Interviewer: A tyrosine on the target, a nicotinamidase from Alphaproteobacteria, touches all three binding loops of the starting nanobody.

The target is: MTHALIVIDVQTDFCPGGALAVPEGDAVVDPINAMMPDFDAVILTQDWHPSGHSSFASSHPGKVPYDVIDMPYGPQVLWPDHCVKGTPGAEFQAGLRTDADLILRKGFRPAIDSYSAFFENDHETATGLEGYLRARGINQLTLVGLATDFCVHFSAMDAARLGFDVTVRLDACRAIDLEGSLQRALDEMKNAGVALA

The nanobody is: QVQLVESGGGLVQPGGSLRLSCAASGFTFSKYIMNWYRQVPGQGLEWVTSILTTGNANYADSVKGRFTVSRDNPKSTVSLQMNSLKPEDTGVYYCMAMRFRNQGDRHWGQGTQVTVSS

Predicted structure:
């Protein structure tokens, strides 16, 4: 069986000092680098937002970061501006190995966010990752990166629903934990048959 | 009832430092995201920083590396340490408290003036 490592959004803006910093987010770099040789394929994902992206609070008059609004595709948390394409904040975190088999950018359409590595937030528009994995004969996935309770969580749930054998390595993930979102994410992944290691 | 009172503003020269404080009362401080905003002359309100209930903080690009937000839940205070101040930082600084999933549950302070000038 072919086993891939999917490294979710280990980018400067999601690490300490970044615009949407995850606590100790940079601590995932060394364990991720160390595990890369153990996999048949390594895929990196990258939030890649245009300026003025609809997920930014600044794009909505009268809204502030961490507001939740109703978009045509459903509820959307509004974030600080982050991972704006072509800026240092969108670059991979210093020290992360980037000689991967695939680098997948997501969240690049102005009107829709993409937490999952597999689908945009409408849950219908594919990123193409599934097609890549199927074409490579990959059946087993290990997910790591940032944040446990958002992009990692959404990616793991989609992967499980698509029939992949999914493991999340929690020691190589870090969480935001927004009003209990970490525990909720862990419970949902467990109930969906995702192995939490 | 609910109060947010900012303090620590003043006149400071470019390159100087100030520490703002916001004292909260009348609500369960530890359950609220705390924010700093500023009203810069000739501009609308500008988001400066947010600090989550867990202590995780985020900053606007214009203040990263110069400003540090912190919170003290037992004392119901949030602080903003402002270093390497520039004339562009001049404005009225407001603290704001909000709940993540309740947009109608917001509380604003009355603001404290920060002036960075020679």
């Amino acid at each position: 069986m072919t086993h891939a490592l999917i490294v979710i959004d280990v980018q400067t803006d999601f690490c300490p000092g970044g615009a949407l910093a995850v606590p100790e987010g940079d601590a995932v770099v060394d364990p991720i680098n160390a595990m890369m040789p153990d996999f048949d394929a390594v895929i990196l994902t990258q939030d890649w937002h245009p300026s003025g992206h609809s997920s930014f609070a600044s794009s909505h008059p009268g809204k502030v970061p961490y507001d939740v609004i109703d978009m045509p595709y459903g509820p959307q948390v509004l974030w600080p501006d982050h991972c704006v394409k072509g800026t240092p904040g969108a670059e991979f975190q210093a020290g992360l190995r980037t000689d991967a088999d695939l680098i997948l950018r997501k969240g690049f359409r102005p009107a829709i966010d993409s937490y999952s590595a597999f689908f945009e937030n409408d849950h219908e528009t594919a990123t193409g990752l599934e097609g890549y994995l199927r074409a490579r004969g990959i059946n087993q996935l290990t997910l790591v990166g940032l944040a446990t309770d958002f992009c990692v969580h959404f990616s793991a749930m989609d992967a499980a629903r698509l029939g992949f054998d999914v493991t999340v390595r929690l020691d190589a993930c870090r969480a935001i934990d927004l009003e209990g979102s970490l525990q909720r994410a862990l419970d949902e992944m467990k109930n969906a048959g995702v192995a939490l290691a | 009832q609910v109060q947010l009172v900012e303090s620590g503003g003043g006149l400071v020269q470019p390159g100087g430092s100030l520490r703002l404080s916001c004292a909260a009362s009348g609500f369960t401080f530890s359950k609220y995201i705390m924010n700093w905003y500023r009203q810069v002359p000739g501009q609308g309100l500008e988001w400066v920083t947010s600090i989550l209930t867990t202590g995780n903080a985020n900053y606007a690009d214009s203040v990263k590396g110069r400003f540090t937000v912190s919170r003290d839940n037992p004392k119901s205070t949030v602080s903003l340490q402002m270093n390497s101040l520039k004339p562009e930082d001049t404005g009225v600084y407001y603290c704001m408290a909000m709940r993540f999933r309740n947009q109608g549950d917001r509380h604003w302070g009355q603001g404290t003036q920060v002036t960075v000038s020679s």

What surrounds that tyrosine?

Designer: Target Y66 lies among nonpolar residues such as V64 and L178, with acidic D67 and E179 nearby. Numbering is sequential along each chain, not an antibody scheme. Nothing here has been made or assayed; structures and outcomes alike are computed.

Interviewer: Binder N58, in CDR2, hydrogen-bonds to target Y66 and the A21 backbone. Binder F100, in CDR3, touches target Y66, V68, V77, L178 and E179. How would binding shift with N to D at position 58 and F to L at position 100?

Designer: It would likely weaken, and no reliable pose emerges. Losing a hydrogen-bond donor or an aromatic ring could explain it.

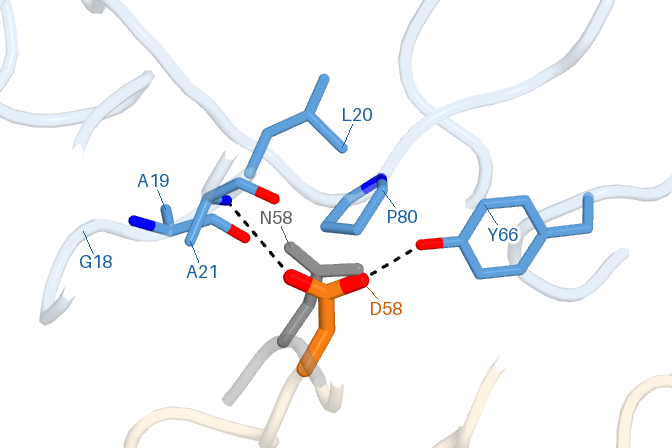
Binder N to D at position 58 near target A21 and Y66, with the old side chain gray, the new orange and target residues blue. In every panel, a dashed line is a polar contact in that particular model; the description keeps to bonds found in a majority of the models.

Interviewer: Binder N56 hydrogen-bonds to the target's A21 backbone and touches P23. Is N to E at position 56 worthwhile, with F to Q at position 100?

Designer: Probably not; predicted binding falls, and placement is uncertain. Glutamate cannot donate that bond, and glutamine may suit the nonpolar patch poorly.

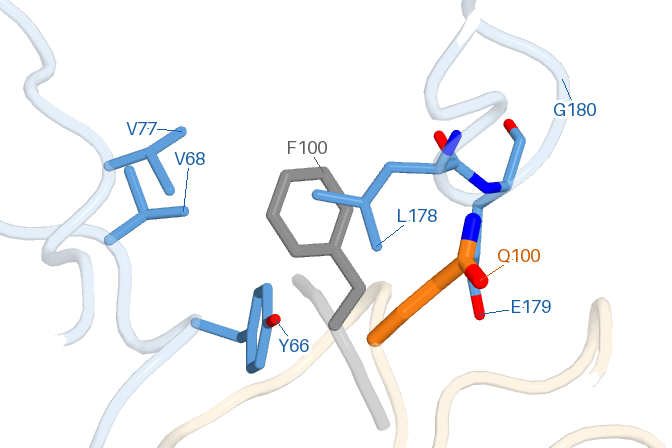
Binder F to Q at position 100, overlaid on the parent's pose near target Y66, V77 and L178.

Interviewer: Binder M98 rests against target V64 and Y66. Does M to K at position 98 leave binding unchanged?

Designer: Yes, roughly, in the prediction, so the parent stays. Lysine keeps target V64, bonds to the Y66 backbone and pairs with D67. Lost contacts, binder N58 with target P80 and binder F100 with target V68, may offset that.

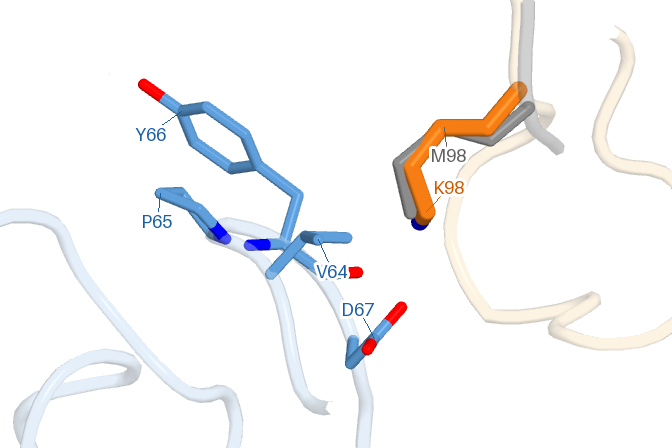
Binder M to K at position 98 near target V64, Y66 and D67.

Interviewer: Binder R101 sits near target R184, while binder Q103 contacts target K63, D67 and V68. What follows from R to K at position 101 and Q to N at position 103?

Designer: Predicted binding strengthens, and this becomes the parent. Neither new residue holds a steady contact, but binder N102 reaches target V68, and binder R106 the target's G62 backbone. Easing repulsion from R184 may help, though R106 now approaches the target's positive K63.

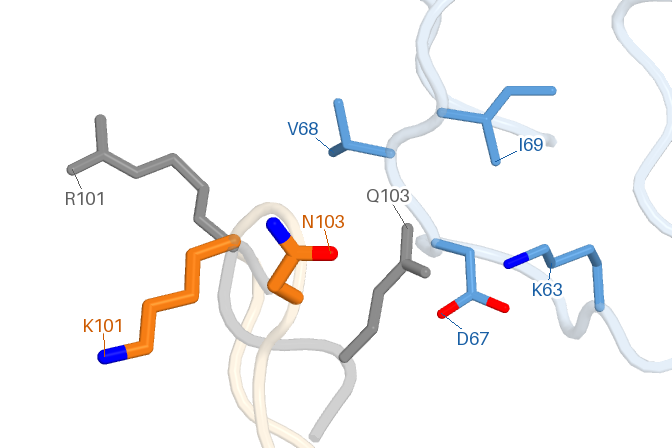
Binder R to K at position 101 and Q to N at position 103 near target K63, D67 and V68.

Interviewer: Binder M98 now touches target V64, Y66 and D67. Is M to F at position 98 worth making?

Designer: Probably not; predicted binding drops sharply, with no dependable pose. A rigid ring may not fit where a flexible chain does.

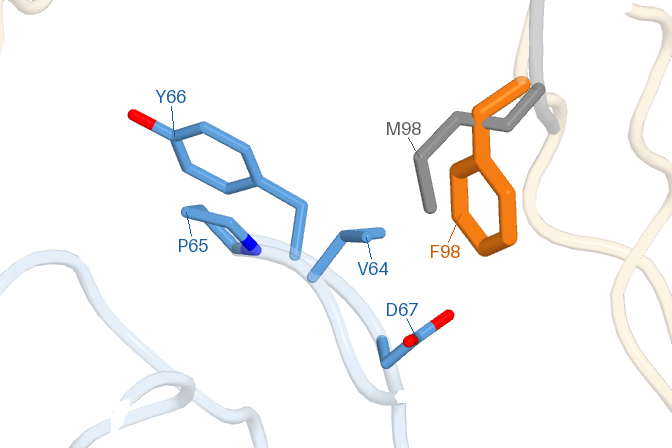
Binder M to F at position 98, overlaid on the parent's pose near target V64, Y66 and D67.

Interviewer: Binder S50 touches target Y66, and binder N56 holds target A21. Do S to D at position 50 and N to D at position 56 leave binding unchanged?

Designer: No, modelled binding falls steeply, and the pose is unresolved. Burying carboxylates against a ring and backbone is probably costly.

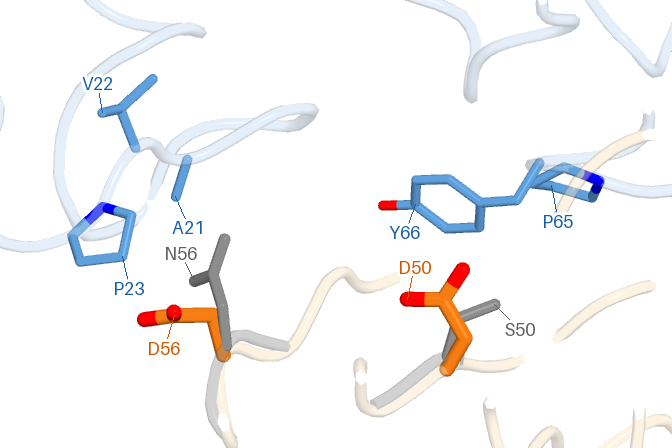
Binder S to D at position 50 and N to D at position 56, overlaid on the parent's pose near target A21 and Y66.

Interviewer: Binder I33 and L52 both lean on target Y66, with L52 also reaching target L178. How would I to S at position 33 and L to Q at position 52 affect binding?

Designer: It would likely weaken greatly. No convincing pose remains, perhaps because both substitutions strip nonpolar cover from the tyrosine.

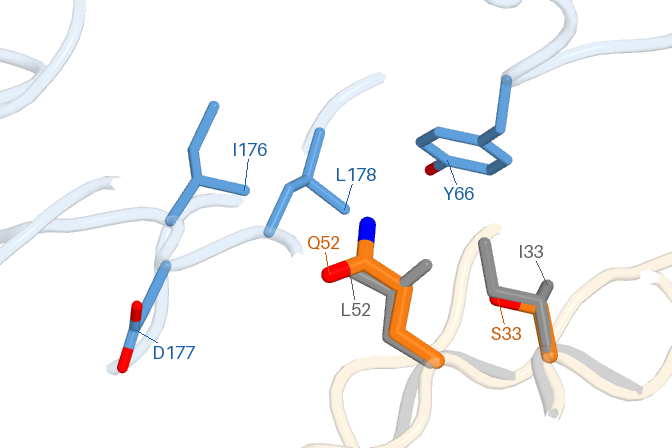
Binder I to S at position 33 and L to Q at position 52, overlaid on the parent's pose near target Y66 and L178.

Interviewer: Binder R99 forms a salt bridge with target E179. Is R to Y at position 99 worthwhile, with N to S at position 56, beside target A21?

Designer: Probably not; a large loss is predicted, without a settled pose. Tyrosine lacks the charge, and serine may fall short of the backbone.

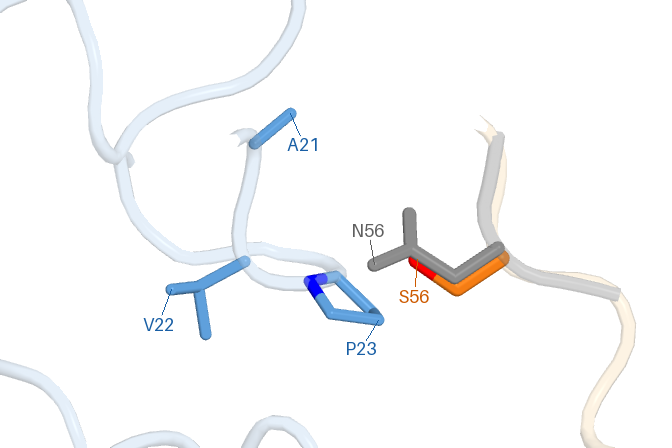
Binder N to S at position 56 near target A21 and P23.

Interviewer: Binder N58 and M98 both contact target Y66. Does binding hold steady with N to F at position 58 and M to Y at position 98?

Designer: No, it is predicted to fall heavily, with placement unclear. A lost hydrogen bond or crowding by either ring could be responsible.

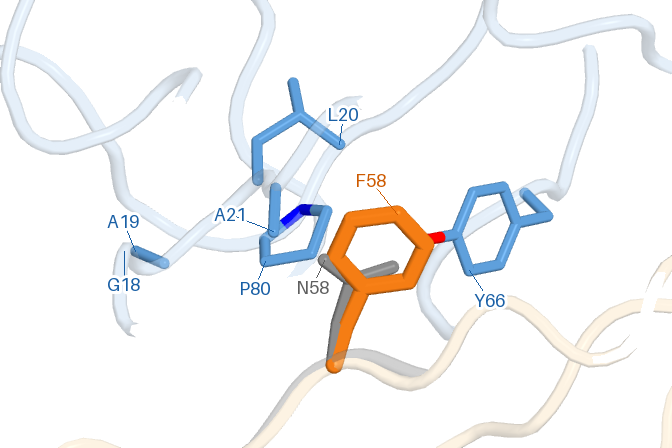
Binder N to F at position 58, overlaid on the parent's pose near target A21, Y66 and P80.

Interviewer: What about S to Y at position 50, which touches target Y66, with R to K at position 99, which pairs with target E179?

Designer: Binding would likely be much weaker, and no trustworthy pose appears. Tyrosine may overfill serine's space, while lysine has less reach than arginine.

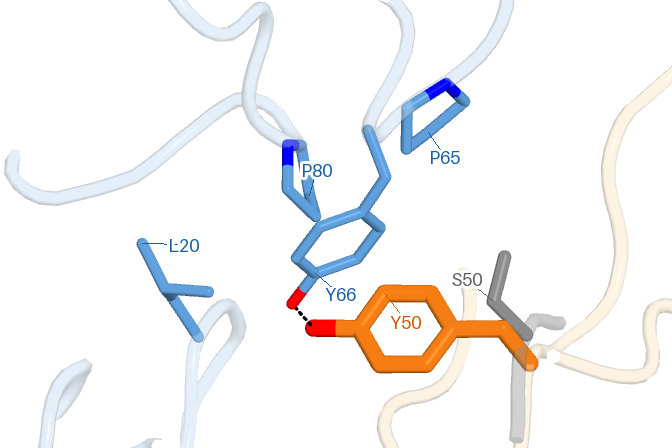
Binder S to Y at position 50 near target P65, Y66 and P80.

Interviewer: Is R to K at position 99 worthwhile alongside I to M at position 33, another neighbor of target Y66?

Designer: Probably not; predicted binding declines. Methionine keeps that contact, but lysine only grazes target E179, and binder S50 loses target Y66. The missing salt bridge plausibly contributes.

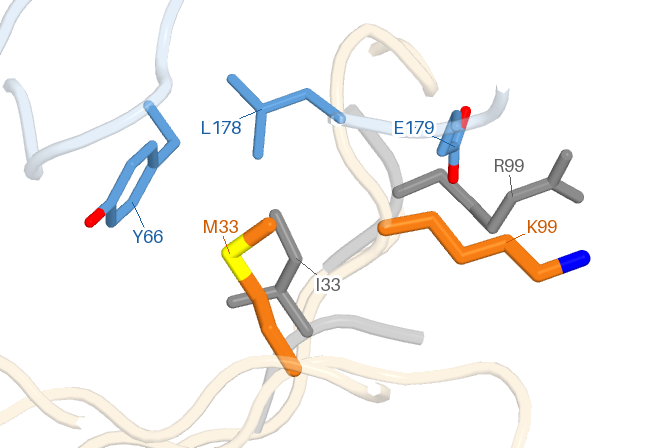
Binder I to M at position 33 and R to K at position 99 near target Y66 and E179.

Interviewer: Binder T53 has no steady contact, while binder M98 touches target V64, Y66 and D67. Do T to S at position 53 and M to K at position 98 leave binding unchanged?

Designer: No, predicted binding rises greatly, and both carry forward. Lysine forms a salt bridge with target D67, and binder Y59 gains target G17 and G18. The charge pairing looks helpful, but lysine alone changed little earlier, so the serine or the newer parent may matter.

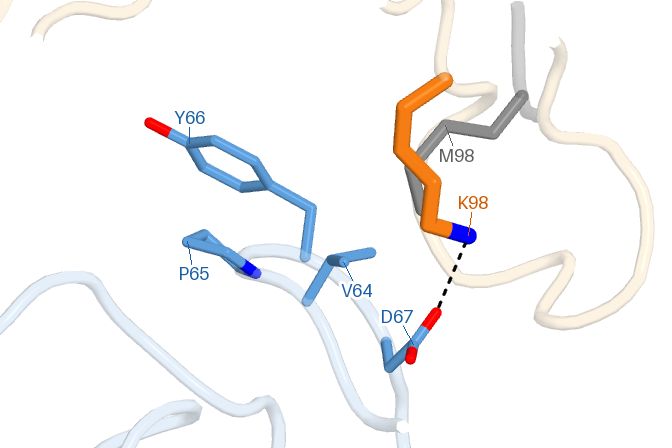
Binder M to K at position 98 near target V64 and D67.

Interviewer: Binder L52 now touches only target L178. How would binding shift with L to F at position 52?

Designer: It would probably strengthen greatly, making this variant the parent. Phenylalanine spans target Y66 and L178, and binder S50 hydrogen-bonds to that tyrosine. Fuller packing apparently outweighs losing the bridge from binder R99 to target E179.

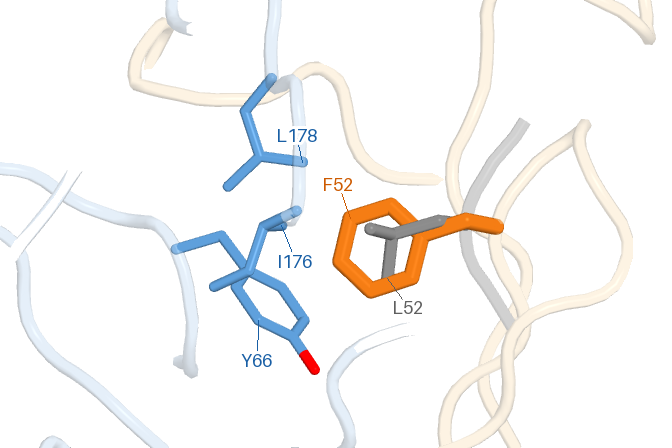
Binder L to F at position 52 near target Y66, I176 and L178.

Interviewer: With that ring against target Y66 and L178, is F to Q at position 52 worth it?

Designer: Probably not; a steep fall is predicted. Glutamine keeps target L178, but both it and binder S50 lose target Y66, suggesting that nonpolar bulk here supports both contacts.

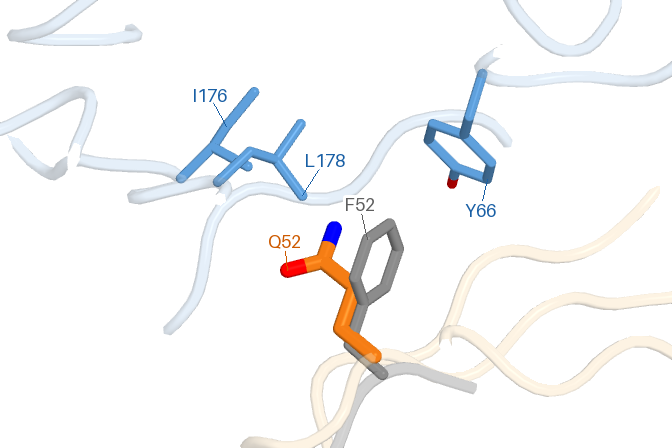
Binder F to Q at position 52 near target Y66 and L178.

Interviewer: Binder R99 now just brushes target Y66, while binder F100 meets target Y66, V77, W79, L178 and E179. Is binding unchanged by R to K at position 99 and F to N at position 100?

Designer: No, computed binding drops sharply, leaving no clear pose. Small, polar asparagine probably cannot fill the ring's place, though its effect isn't isolated.

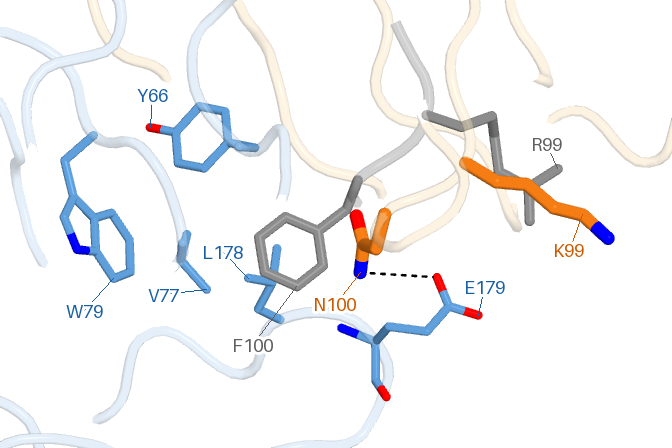
Binder R to K at position 99 and F to N at position 100 near target Y66, W79 and E179.

Interviewer: Binder N103 now touches target D67 and bonds to the V68 backbone. What happens with N to F at position 103 and R to G at position 99?

Designer: Binding would likely weaken greatly, with no credible pose. Phenylalanine forfeits side-chain hydrogen bonding, and glycine may loosen CDR3.

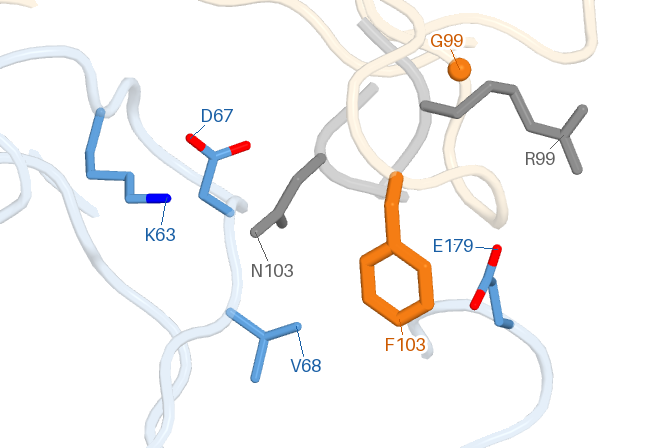
Binder N to F at position 103 and R to G at position 99, overlaid on the parent's pose near target D67, V68 and E179.

Interviewer: Binder Y59 contacts target G17 and G18, and binder R106 contacts target G62, V64 and D67. Are Y to M at position 59 and R to L at position 106 worthwhile?

Designer: Not for binding; little change is expected, so the parent stays. Methionine keeps the backbone bond to target G18, while leucine merely skims target V64. The contacts don't explain why losing the D67 salt bridge costs so little.

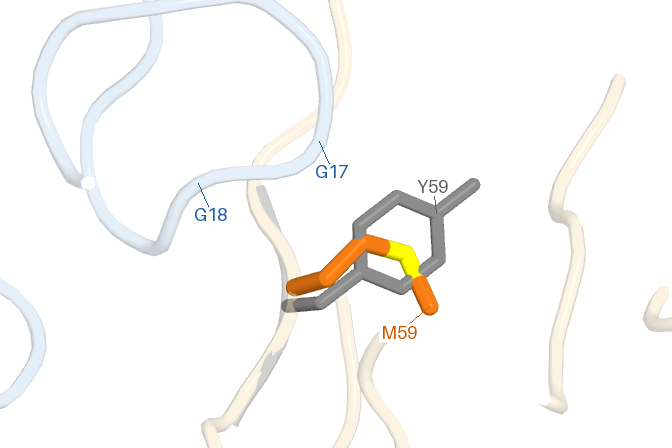
Binder Y to M at position 59 near target G17 and G18.

Interviewer: Which design comes out best?

Designer: The one carrying F52, S53, K98, K101 and N103, predicted to bind far better than the start.

Its sequence is: QVQLVESGGGLVQPGGSLRLSCAASGFTFSKYIMNWYRQVPGQGLEWVTSIFSTGNANYADSVKGRFTVSRDNPKSTVSLQMNSLKPEDTGVYYCMAKRFKNNGDRHWGQGTQVTVSS

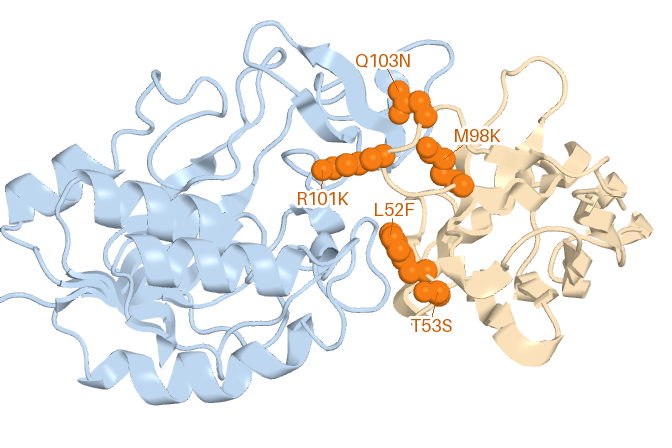
The final complex, with the target pale blue, the binder pale orange and substituted side chains as orange spheres.

Interviewer: What does this target want from a binder?

Designer: The predictions favor enclosing target Y66 with binder residues: aromatic F52 and F100, nonpolar I33 and small S50. F52 has the clearest individual support. They also favor neutral amides at binder positions 56, 58 and 103 for bonding to the target backbone, and flexible, positive K98 facing target D67.

They disfavor a ring at position 98 and glutamine at 52. Less certainly, since those substitutions come in pairs, they disfavor acids at 50, 56 and 58, bulky rings at 50, 58 and 103, and replacing binder R99 or F100.